Side-chain swaps in an antibody Fv against an archaeal thioredoxin-like protein

The binder covered a mixed surface on an archaeal thioredoxin-like fold domain-containing protein: the N-terminal segment, an acidic loop with its flanking strands, and the C-terminal helix and tail. All structures here were computed, and every verdict on binding came from a predicted score for the interface, with nothing measured.

Target sequence: MKTSSVRLKLKIFHGENCPNCPPAISLGKELAARGFYIEFICVDEVDGMAEAAFHMIQSTPSIIVVNHNDEEILSWRGKVPSMDEILPLLEALKNGRD

Starting Fv: VH: EVQLVESGGGLVQPKGSLKLSCAASGFAFSLLNMNWVRQAPGKGLEWVARILSKPRNYVTYYADSVKDRFTISRDDSQSMLYLQMNNLKTEDTAMYYCVRIDFEYWGQGTSVTVSS VL: DIQMTQSPASLSASVGETVTITCRASGNIGKRLAWFQQKQGKSPQLLVYNAKSLEDGVPSRFSGSGSGTQYSLKINSLQPEDFGSYYCQHIYSGVYTFGGGTKLEIK

Predicted structure:
């Protein structure tokens, strides 16, 4: 039986010289504790740089929500949403409700 | 459960117009990108158009073969996807499928025949 | 623009045989490639995504492989229900491209 939910992955792009990245990392850790699949991607590493190029990330922090095929569903580029903003959207996608 | 139901197909003459509809249910329609894909009789699959979700500002993309003739649109309040097809050609004859972002969910299709 | 060349266009094989279908891109697509199965009279169904990840419920006799410009779908121990058409697909610059398809007929 196929579910109505979308298989989600959150990609959190961060860097070494990024004063606004700690709030993004904290948000990601809290979402991971709630059961969401989170990838932390350091743009100063070779593999992270390649991922950032694919998603056209121009600044950190950035948070990209993708499906299983790496197709963007939601993004916050160069900024960090509040939990009150992002969590309802993720729950709607996960539960199949708007 | 996810449902996608296409309608609006039929027989139309060349240079005519037709508007296809897709009724969506069972998922957060306003948050997901949507597509039209077509298949000519006995031929392969051809992606036609995509419209991004409300958070992605409803940006649209079209295959070169339909650009400037077809318009994809959506009504999130009614969970409806549309394809306005203008200046139709015989090569537009196909089964048209409504398809969700993940391509796991396809409608049953609606048939369009463009014939003089 | 990325062009997709899928081969063979048709293939006839017996139950129990192993078959391979290939998809070649005109440029590097970074493993962003999917495979679909379409049985006659039905909508296509996703088999493989990200080049080699099996969709839930797909039998393990299916496998995807490849990188760069060349990708393959392999079907081990062909079964009668595997009869149909197969398509590769990728996304590039906001558009999707399907391969031309392979019609698999079982002798």
């Amino acid at each position: 039986m196929k579910t109505s939910s979308v298989r989600l992955k959150l990609k959190i792009f961060h860097g070494e010289n990024c004063p606004n990245c700690p709030p993004a990392i904290s948000l990601g850790k809290e979402l991971a504790a709630r059961g969401f699949y989170i990838e932390f991607i350091c743009v100063d590493e070779v593999d992270g740089m390649a991922e950032a190029a694919f998603h056209m990330i121009q600044s950190t922090p950035s948070i990209i929500v993708v499906n299983h095929n790496d197709e963007e569903i939601l993004s916050w580029r160069g900024k960090v949403p509040s939990m009150d903003e992002i969590l309802p959207l993720l729950e709607a996608l996960k539960n199949g409700r708007d | 459960e996810v449902q996608l139901v296409e309608s609006g197909g039929g027989l139309v003459q060349p240079k005519g117009s037709l508007k296809l509809s897709c009724a969506a249910s069972g998922f957060a329609f306003s948050l997901l990108n949507m597509n039209w894909v077509r298949q000519a009789p006995g031929k392969g699959l051809e992606w036609v158009a995509r419209i991004l979700s409300k958070p992605r500002n409803y940006v649209t993309y079209y295959a070169d073969s339909v650009k400037d003739r077809f318009t994809i649109s959506r009504d999130d309040s009614q969970s409806m996807l549309y394809l306005q097809m203008n200046n139709l050609k015989t090569e537009d004859t196909a089964m048209y499928y409504c398809v969700r972002i993940d391509f796991e969910y396809w409608g049953q299709g609606t048939s369009v025949t463009v014939s003089s | 623009d990325i062009q997709m060349t899928q081969s063979p266009a048709s293939l006839s094989a017996s139950v129990g045989e192993t078959v391979t279908i290939t998809c070649r891109a005109s440029g590097n697509i970074g493993k962003r490639l999917a495979w679909f199965q379409q049985k006659q009279g039905k909508s296509p169904q996703l088999l493989v995504y990200n080049a080699k990840s099996l969709e839930d419920g797909v039998p393990s006799r299916f496998s995807g492989s490849g990188s760069g410009t060349q990708y393959s779908l392999k079907i081990n121990s062909l079964q009668p229900e595997d009869f149909g058409s197969y398509y590769c697909q990728h996304i590039y610059s906001g558009v999707y491209t399907f391969g031309g398809g392979t019609k698999l007929e079982i002798k």

Heavy-chain residues carry H:, light-chain residues carry L:, and target residues have no prefix. Numbering is sequential along each chain.

At the start, CDR-H1 lay against hydrophobic residues including Val6, Ile73, Leu89 and Leu93, while CDR-H3 and the light chain met the N-terminus and the loop from His68 to Glu72. Each mutant was compared with the working design, meaning the best one so far.

H:Phe27→Ala was predicted to bind worse. This CDR-H1 phenylalanine had only grazed Ser4 and Gly96, whereas alanine made a backbone hydrogen bond with Gly96 and packed against Arg97 and Asp98. Despite these and other gains, H:Leu32 lost its packing on Val6 and Leu93. The ring may have mattered mainly as a support for the loop.

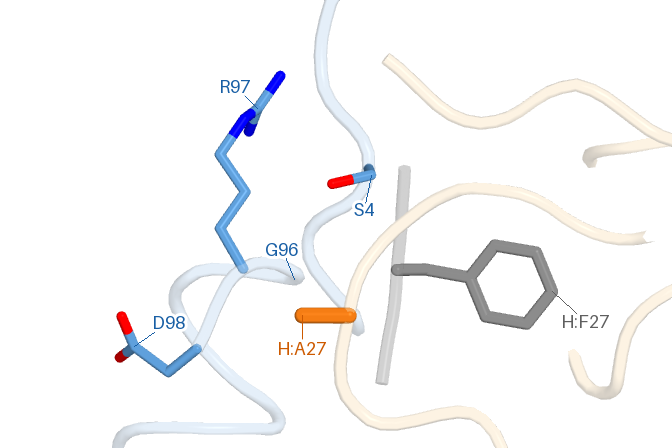
H:Phe27→Ala is shown with Ser4, Gly96, Arg97 and Asp98, with the old side chain gray, the new one orange and target residues blue. Each close-up shows one of several predicted models, with close polar atoms joined by dashes; the text follows the consensus of the predictions, so the two can differ.

H:Leu32→Ile/H:Asp102→Pro was far inferior by the score. Leucine had nestled against Val6, Ile73 and Leu93, but isoleucine, which branches closer to the backbone, only brushed Val6 and Leu93. In CDR-H3, proline packed on Asn67 and His68, which aspartate had hardly reached. Lost hydrophobic packing was a plausible cause, though proline could also have strained its loop.

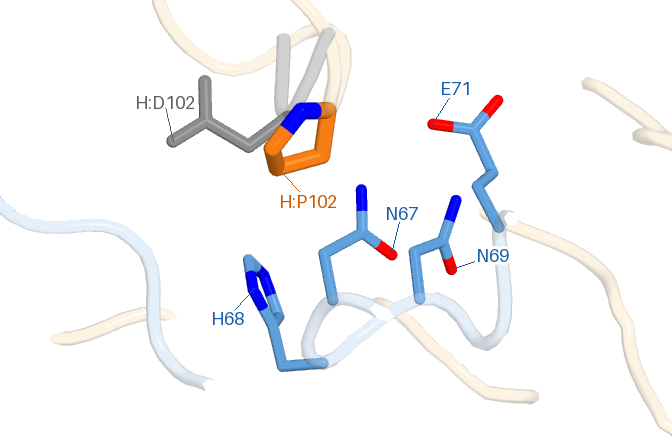
H:Asp102→Pro is shown with Asn67, His68, Asn69 and Glu71.

L:Asn50→Gln/L:Glu55→Ala was more likely to bind, by the model. Both swaps lay in CDR-L2. Glutamine kept asparagine's hydrogen bond to the His68 backbone, while alanine gave up a salt bridge with Arg7 and made no stable contact. Elsewhere, H:Asp102 gained packing on His68 and L:Ile91 on Asn69, suggesting a closer fit around that loop. Neither swap could be credited alone, and both entered the working design.

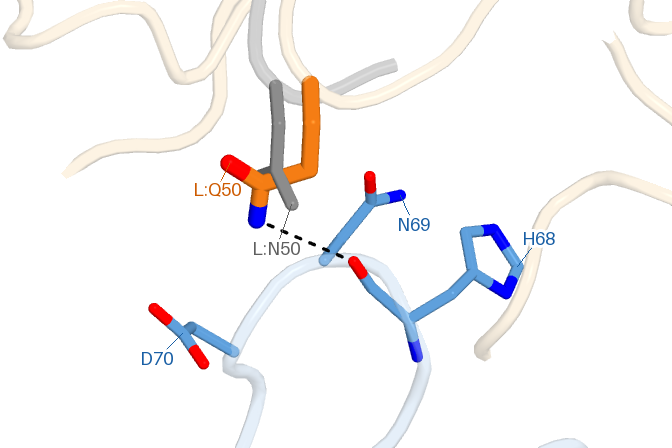
L:Asn50→Gln is shown with His68, Asn69 and Asp70.

H:Gly26→His left the score about level. Like glycine, histidine only skimmed Ser4 and Gly96, although L:Gln50 picked up a hydrogen bond to the Asn69 backbone. This edge of CDR-H1 apparently had room for a ring but little use for one, and glycine stayed.

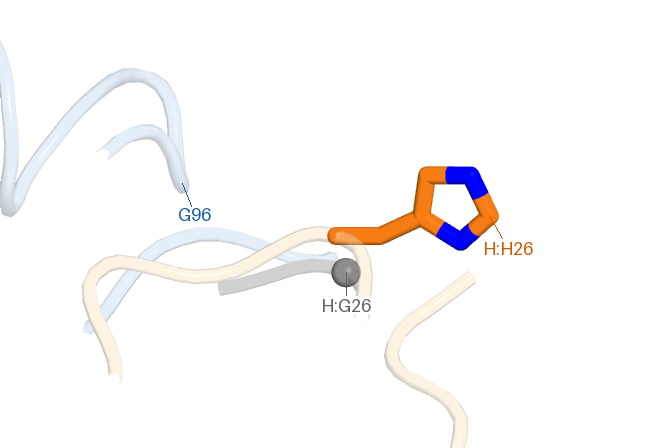
H:Gly26→His is shown with Gly96.

The model rated H:Ile101→Pro/H:Glu104→Leu less likely to bind. In CDR-H3, proline traded isoleucine's packing on Glu71 for a backbone hydrogen bond to Asn67, and L:Tyr96 also stopped packing on Glu71. Leucine still lay against His68 but lacked glutamate's salt bridge with Arg7 and backbone hydrogen bond to Lys2. Either the looser cover over Glu71 or the missing acid beside the basic N-terminus could have been responsible.

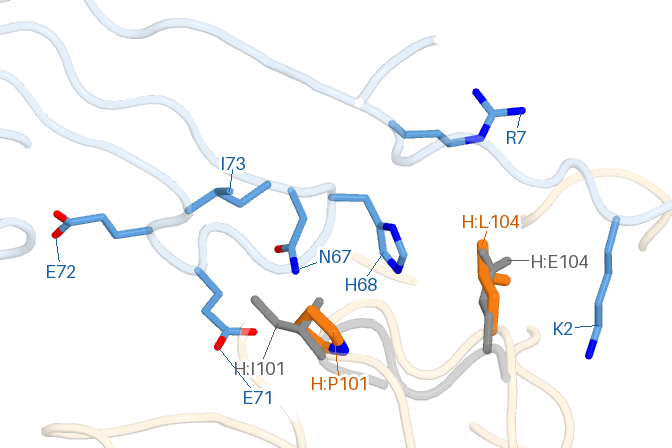
H:Ile101→Pro and H:Glu104→Leu are shown with Lys2, Arg7, Asn67, His68 and Glu71 to Ile73.

L:Tyr49→Arg, a framework swap, was inferior by the score. Arginine packed on His68 as tyrosine had, but brought a positive charge close to Arg7. The salt bridge from H:Glu104 to Arg7 disappeared, as did the packing of H:Asp102 on His68 and L:Ile91 on Asn69. Repulsion, together with the loss of a flat ring beside the histidine, probably unsettled the area.

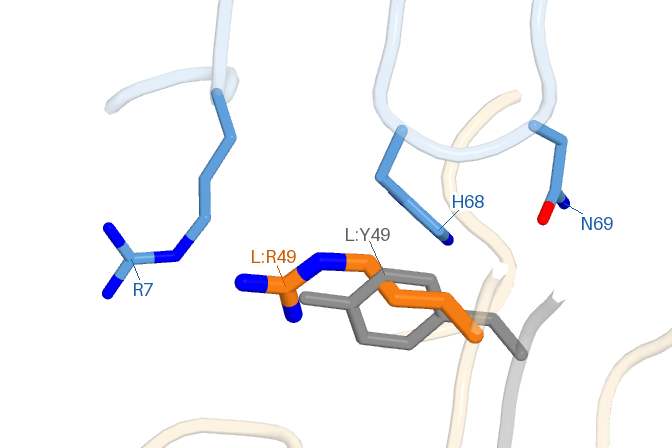
L:Tyr49→Arg is shown with Arg7, His68 and Asn69.

With H:Gly26→His/H:Leu32→Ala, predicted binding was worse. Histidine again made only glancing contact, while alanine was too short to reach Val6, Ile73 or Leu93. New hydrogen bonds to the Gly96 and Ser4 backbones did not compensate. Since the histidine alone had been neutral on this same working design, the missing leucine was the likely cause.

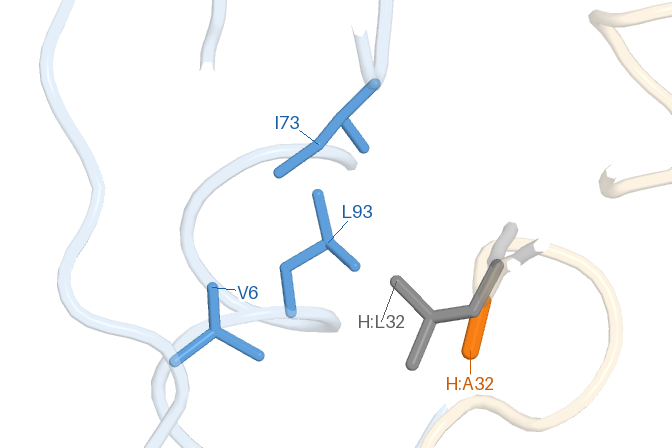
H:Leu32→Ala is shown with Val6, Ile73 and Leu93.

H:Asn33→Lys was much less likely to bind, by the model. A lysine in CDR-H1 beside Glu71 and Glu72 might look attractive, but it formed no salt bridge and merely brushed them, much as asparagine had brushed Glu72. H:Ala28 lost its packing on Asp98, and H:Glu104 its backbone hydrogen bond to Lys2. The local contacts did not explain so large a drop.

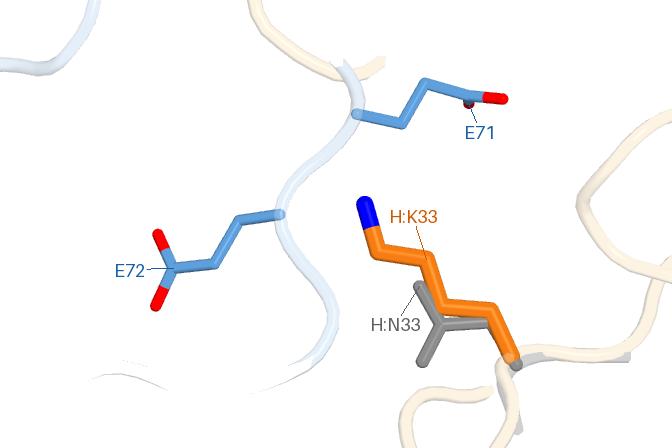
H:Asn33→Lys is shown with Glu71 and Glu72.

By the score, H:Leu31→Gly/H:Tyr105→Leu was far inferior. Glycine gave up the packing of H:Leu31 on Leu89 and Leu93 in the target's helix. At the end of CDR-H3, leucine still touched Lys2 but lacked tyrosine's hydrogen bond to the Thr3 backbone. Two separate parts of the interface had lost contacts, so the blame could not be assigned to one swap.

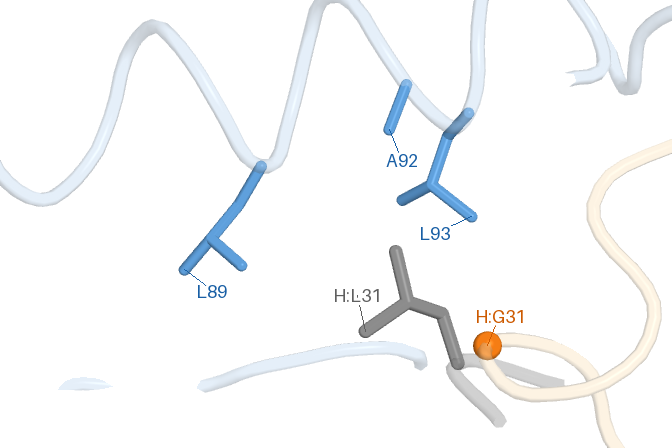
H:Leu31→Gly is shown with Leu89, Ala92 and Leu93.

H:Ile101→Met was predicted to bind better. Methionine kept isoleucine's packing on Glu71 and added Ile73. Its longer, flexible, nonpolar side chain presumably let it reach from the acidic loop to the hydrophobic patch that H:Leu32 also touched. It was carried into the working design.

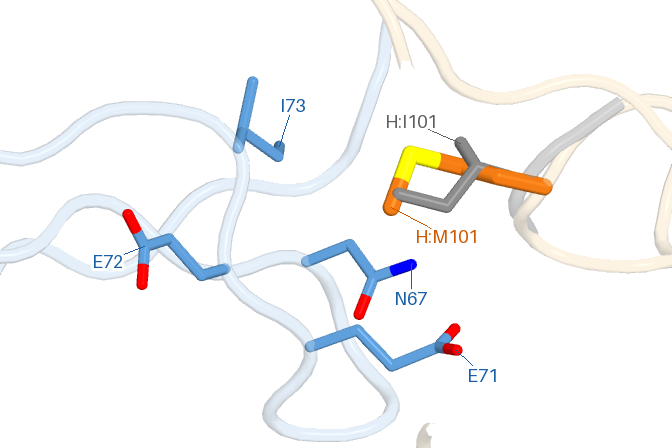
H:Ile101→Met is shown with Asn67, Glu71, Glu72 and Ile73.

H:Leu32→Gln/L:Tyr49→Arg came out far inferior by the score. Polar glutamine made only faint contact with Val6 and Leu93 where leucine had packed well, and arginine again sat near Arg7. New hydrogen bonds from H:Asn33 and a salt bridge from L:Arg32 to Glu51 did not rescue it. Arginine alone had cost less on the earlier working design, which suggested that both swaps contributed.

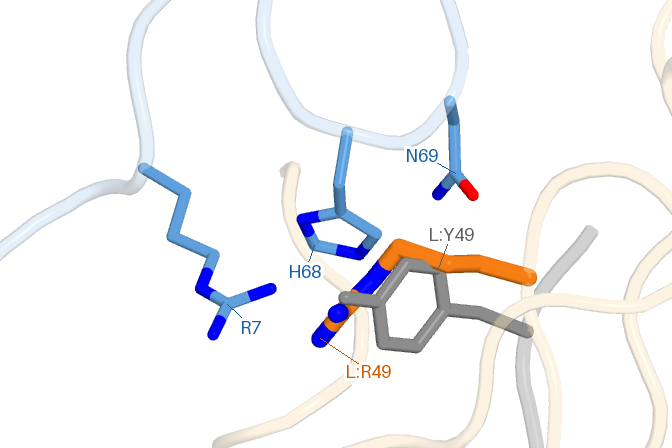
L:Tyr49→Arg is shown with Arg7, His68 and Asn69.

H:Gly26→His, now on the design containing H:Met101, was about as likely to bind as that design, by the model. The residue gained a backbone hydrogen bond to Ser4, while H:Tyr105 stopped packing on Lys2 and L:Tyr92 on Phe54. That bond did not involve the histidine ring, and the swap was not kept.

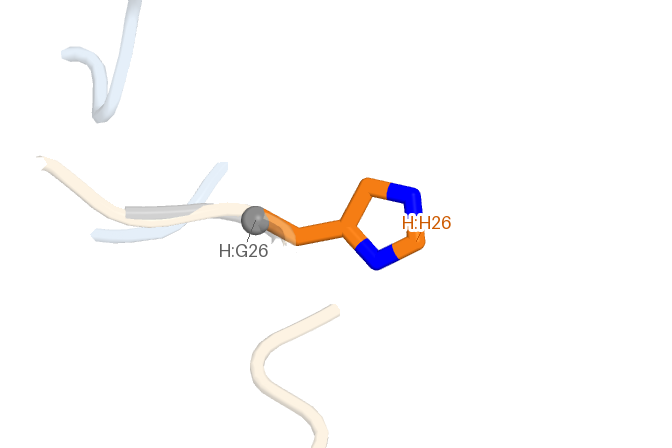
H:Gly26→His is shown alone, with no target residue close enough to be drawn.

H:Leu31→Phe made binding less likely, by the model. The ring kept leucine's contacts with Leu89 and Leu93 and added Leu74, but neighboring H:Leu32 lost its packing on Leu93. The extra bulk may have displaced that neighbor. Alongside the glycine mutant, this hinted that a medium-sized side chain fitted best here.

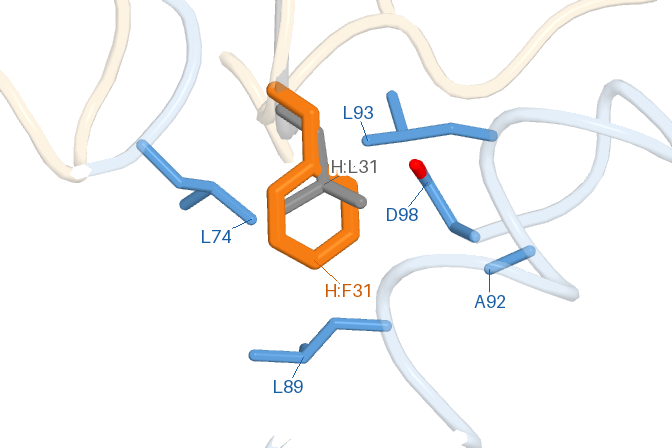
H:Leu31→Phe is shown with Leu74, Leu89, Ala92, Leu93 and Asp98.

H:Met101→Thr/L:Tyr49→Met was predicted to bind worse. Threonine replaced methionine's packing on Glu71 and Ile73 with hydrogen bonds to Asn67 and Glu71, while the light-chain methionine still packed on His68. Hydrogen bonds must be paid for by shedding water, so they may have been a poor exchange for nonpolar contact. Losing the tyrosine ring could also have counted.

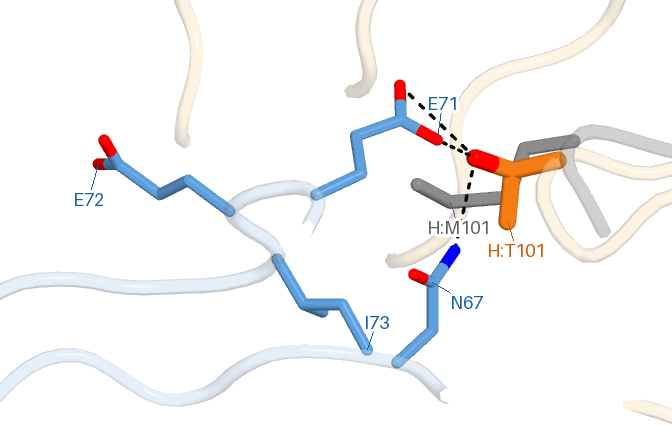
H:Met101→Thr is shown with Asn67, Glu71, Glu72 and Ile73.

For H:Phe29→Glu/L:Ser93→Met, the model made binding far less likely. Phenylalanine had scarcely touched Asp98, and glutamate put a like charge beside it. Neither residue at the CDR-L3 position held a lasting target contact. H:Leu32 also came off Ile73. Repulsion and the loss of a ring that commonly anchors CDR-H1 were reasonable suspects, though the swaps were not separated.

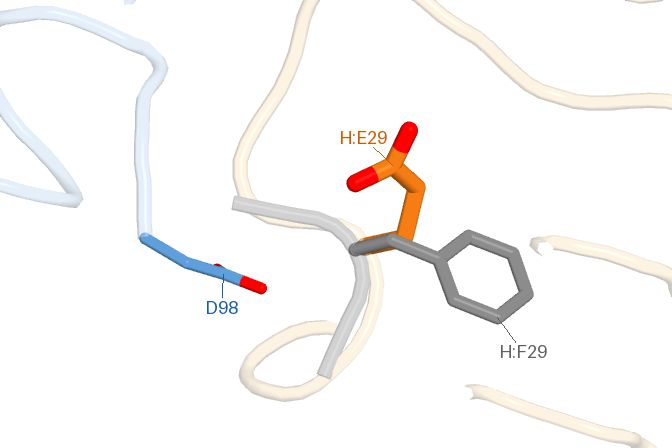
H:Phe29→Glu is shown with Asp98.

H:Phe27→Pro was predicted to bind much worse. In this working design, phenylalanine made a backbone hydrogen bond with Gly96. Proline, which has no amide hydrogen, lost that bond and packed on Gly96 and Arg97 instead. H:Leu32 came away from Val6 and Ile73. As with alanine, removing the ring disturbed packing further along CDR-H1, consistent with a role in shaping the loop.

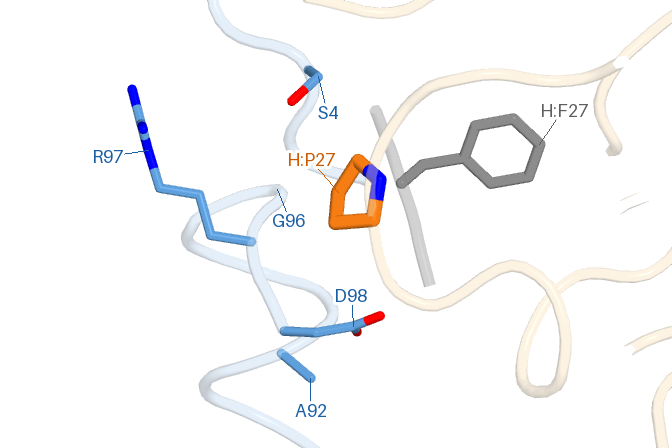
H:Phe27→Pro is shown with Ser4, Ala92, Gly96, Arg97 and Asp98.

H:Arg50→Glu was superior by the score. The CDR-H2 arginine had only lightly touched Glu71, and glutamate placed a like charge near it, which would ordinarily be unfavorable. H:Glu104 gained packing on His68 and L:Gln50 on Asn69, while L:Tyr92 left Phe54. A small resettling around the loop was possible, but the contacts offered no clear explanation. The swap was kept.

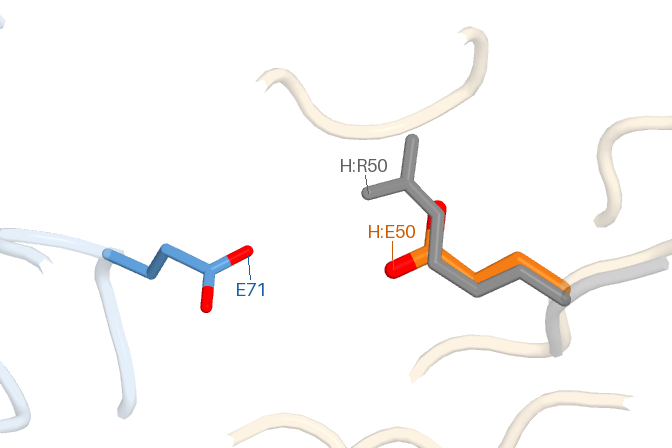
H:Arg50→Glu is shown with Glu71.

That mutant was the best design overall, combining H:Arg50→Glu/H:Ile101→Met/L:Asn50→Gln/L:Glu55→Ala. It was predicted to bind far better than the start, and its interface was modelled with confidence.

Final Fv: VH: EVQLVESGGGLVQPKGSLKLSCAASGFAFSLLNMNWVRQAPGKGLEWVAEILSKPRNYVTYYADSVKDRFTISRDDSQSMLYLQMNNLKTEDTAMYYCVRMDFEYWGQGTSVTVSS VL: DIQMTQSPASLSASVGETVTITCRASGNIGKRLAWFQQKQGKSPQLLVYQAKSLADGVPSRFSGSGSGTQYSLKINSLQPEDFGSYYCQHIYSGVYTFGGGTKLEIK

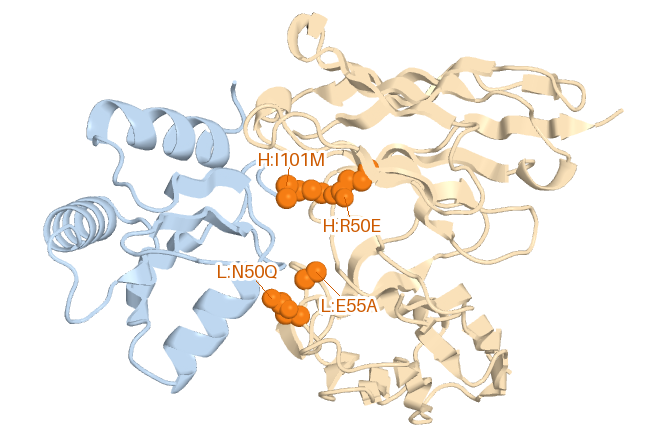
The whole final complex is shown with the target pale blue, the binder pale orange and the side chains that differ from the start as orange spheres.

Taken together, the predictions favored well-fitted nonpolar side chains on the target's hydrophobic patch: H:Leu31 on Leu89 and Leu93, H:Leu32 on Val6, Ile73 and Leu93, and H:Met101 spanning Glu71 and Ile73. They also favored keeping H:Phe27, and less certainly H:Phe29, probably to hold CDR-H1 in shape.

Around the polar loop, the preferred design had L:Tyr49 on His68, L:Gln50 on Asn69 and L:Tyr96 hydrogen-bonded to Glu71. Salt bridges joined L:Arg32 to Asp70 and H:Arg56 to Glu72, although neither residue was varied. The basic N-terminus was met by acids, with H:Glu104 at Lys2 and L:Asp56 at Arg7, while H:Tyr105 bonded to the Thr3 backbone.

The predictions argued against shrinking the CDR-H1 leucines or making them polar, adding bulk at H:Leu31, placing a positive charge beside Arg7, and exchanging nonpolar packing for hydrogen bonds. Charge alone was a poor guide near Glu71, where the model disfavored lysine in place of H:Asn33 and favored glutamate in place of H:Arg50.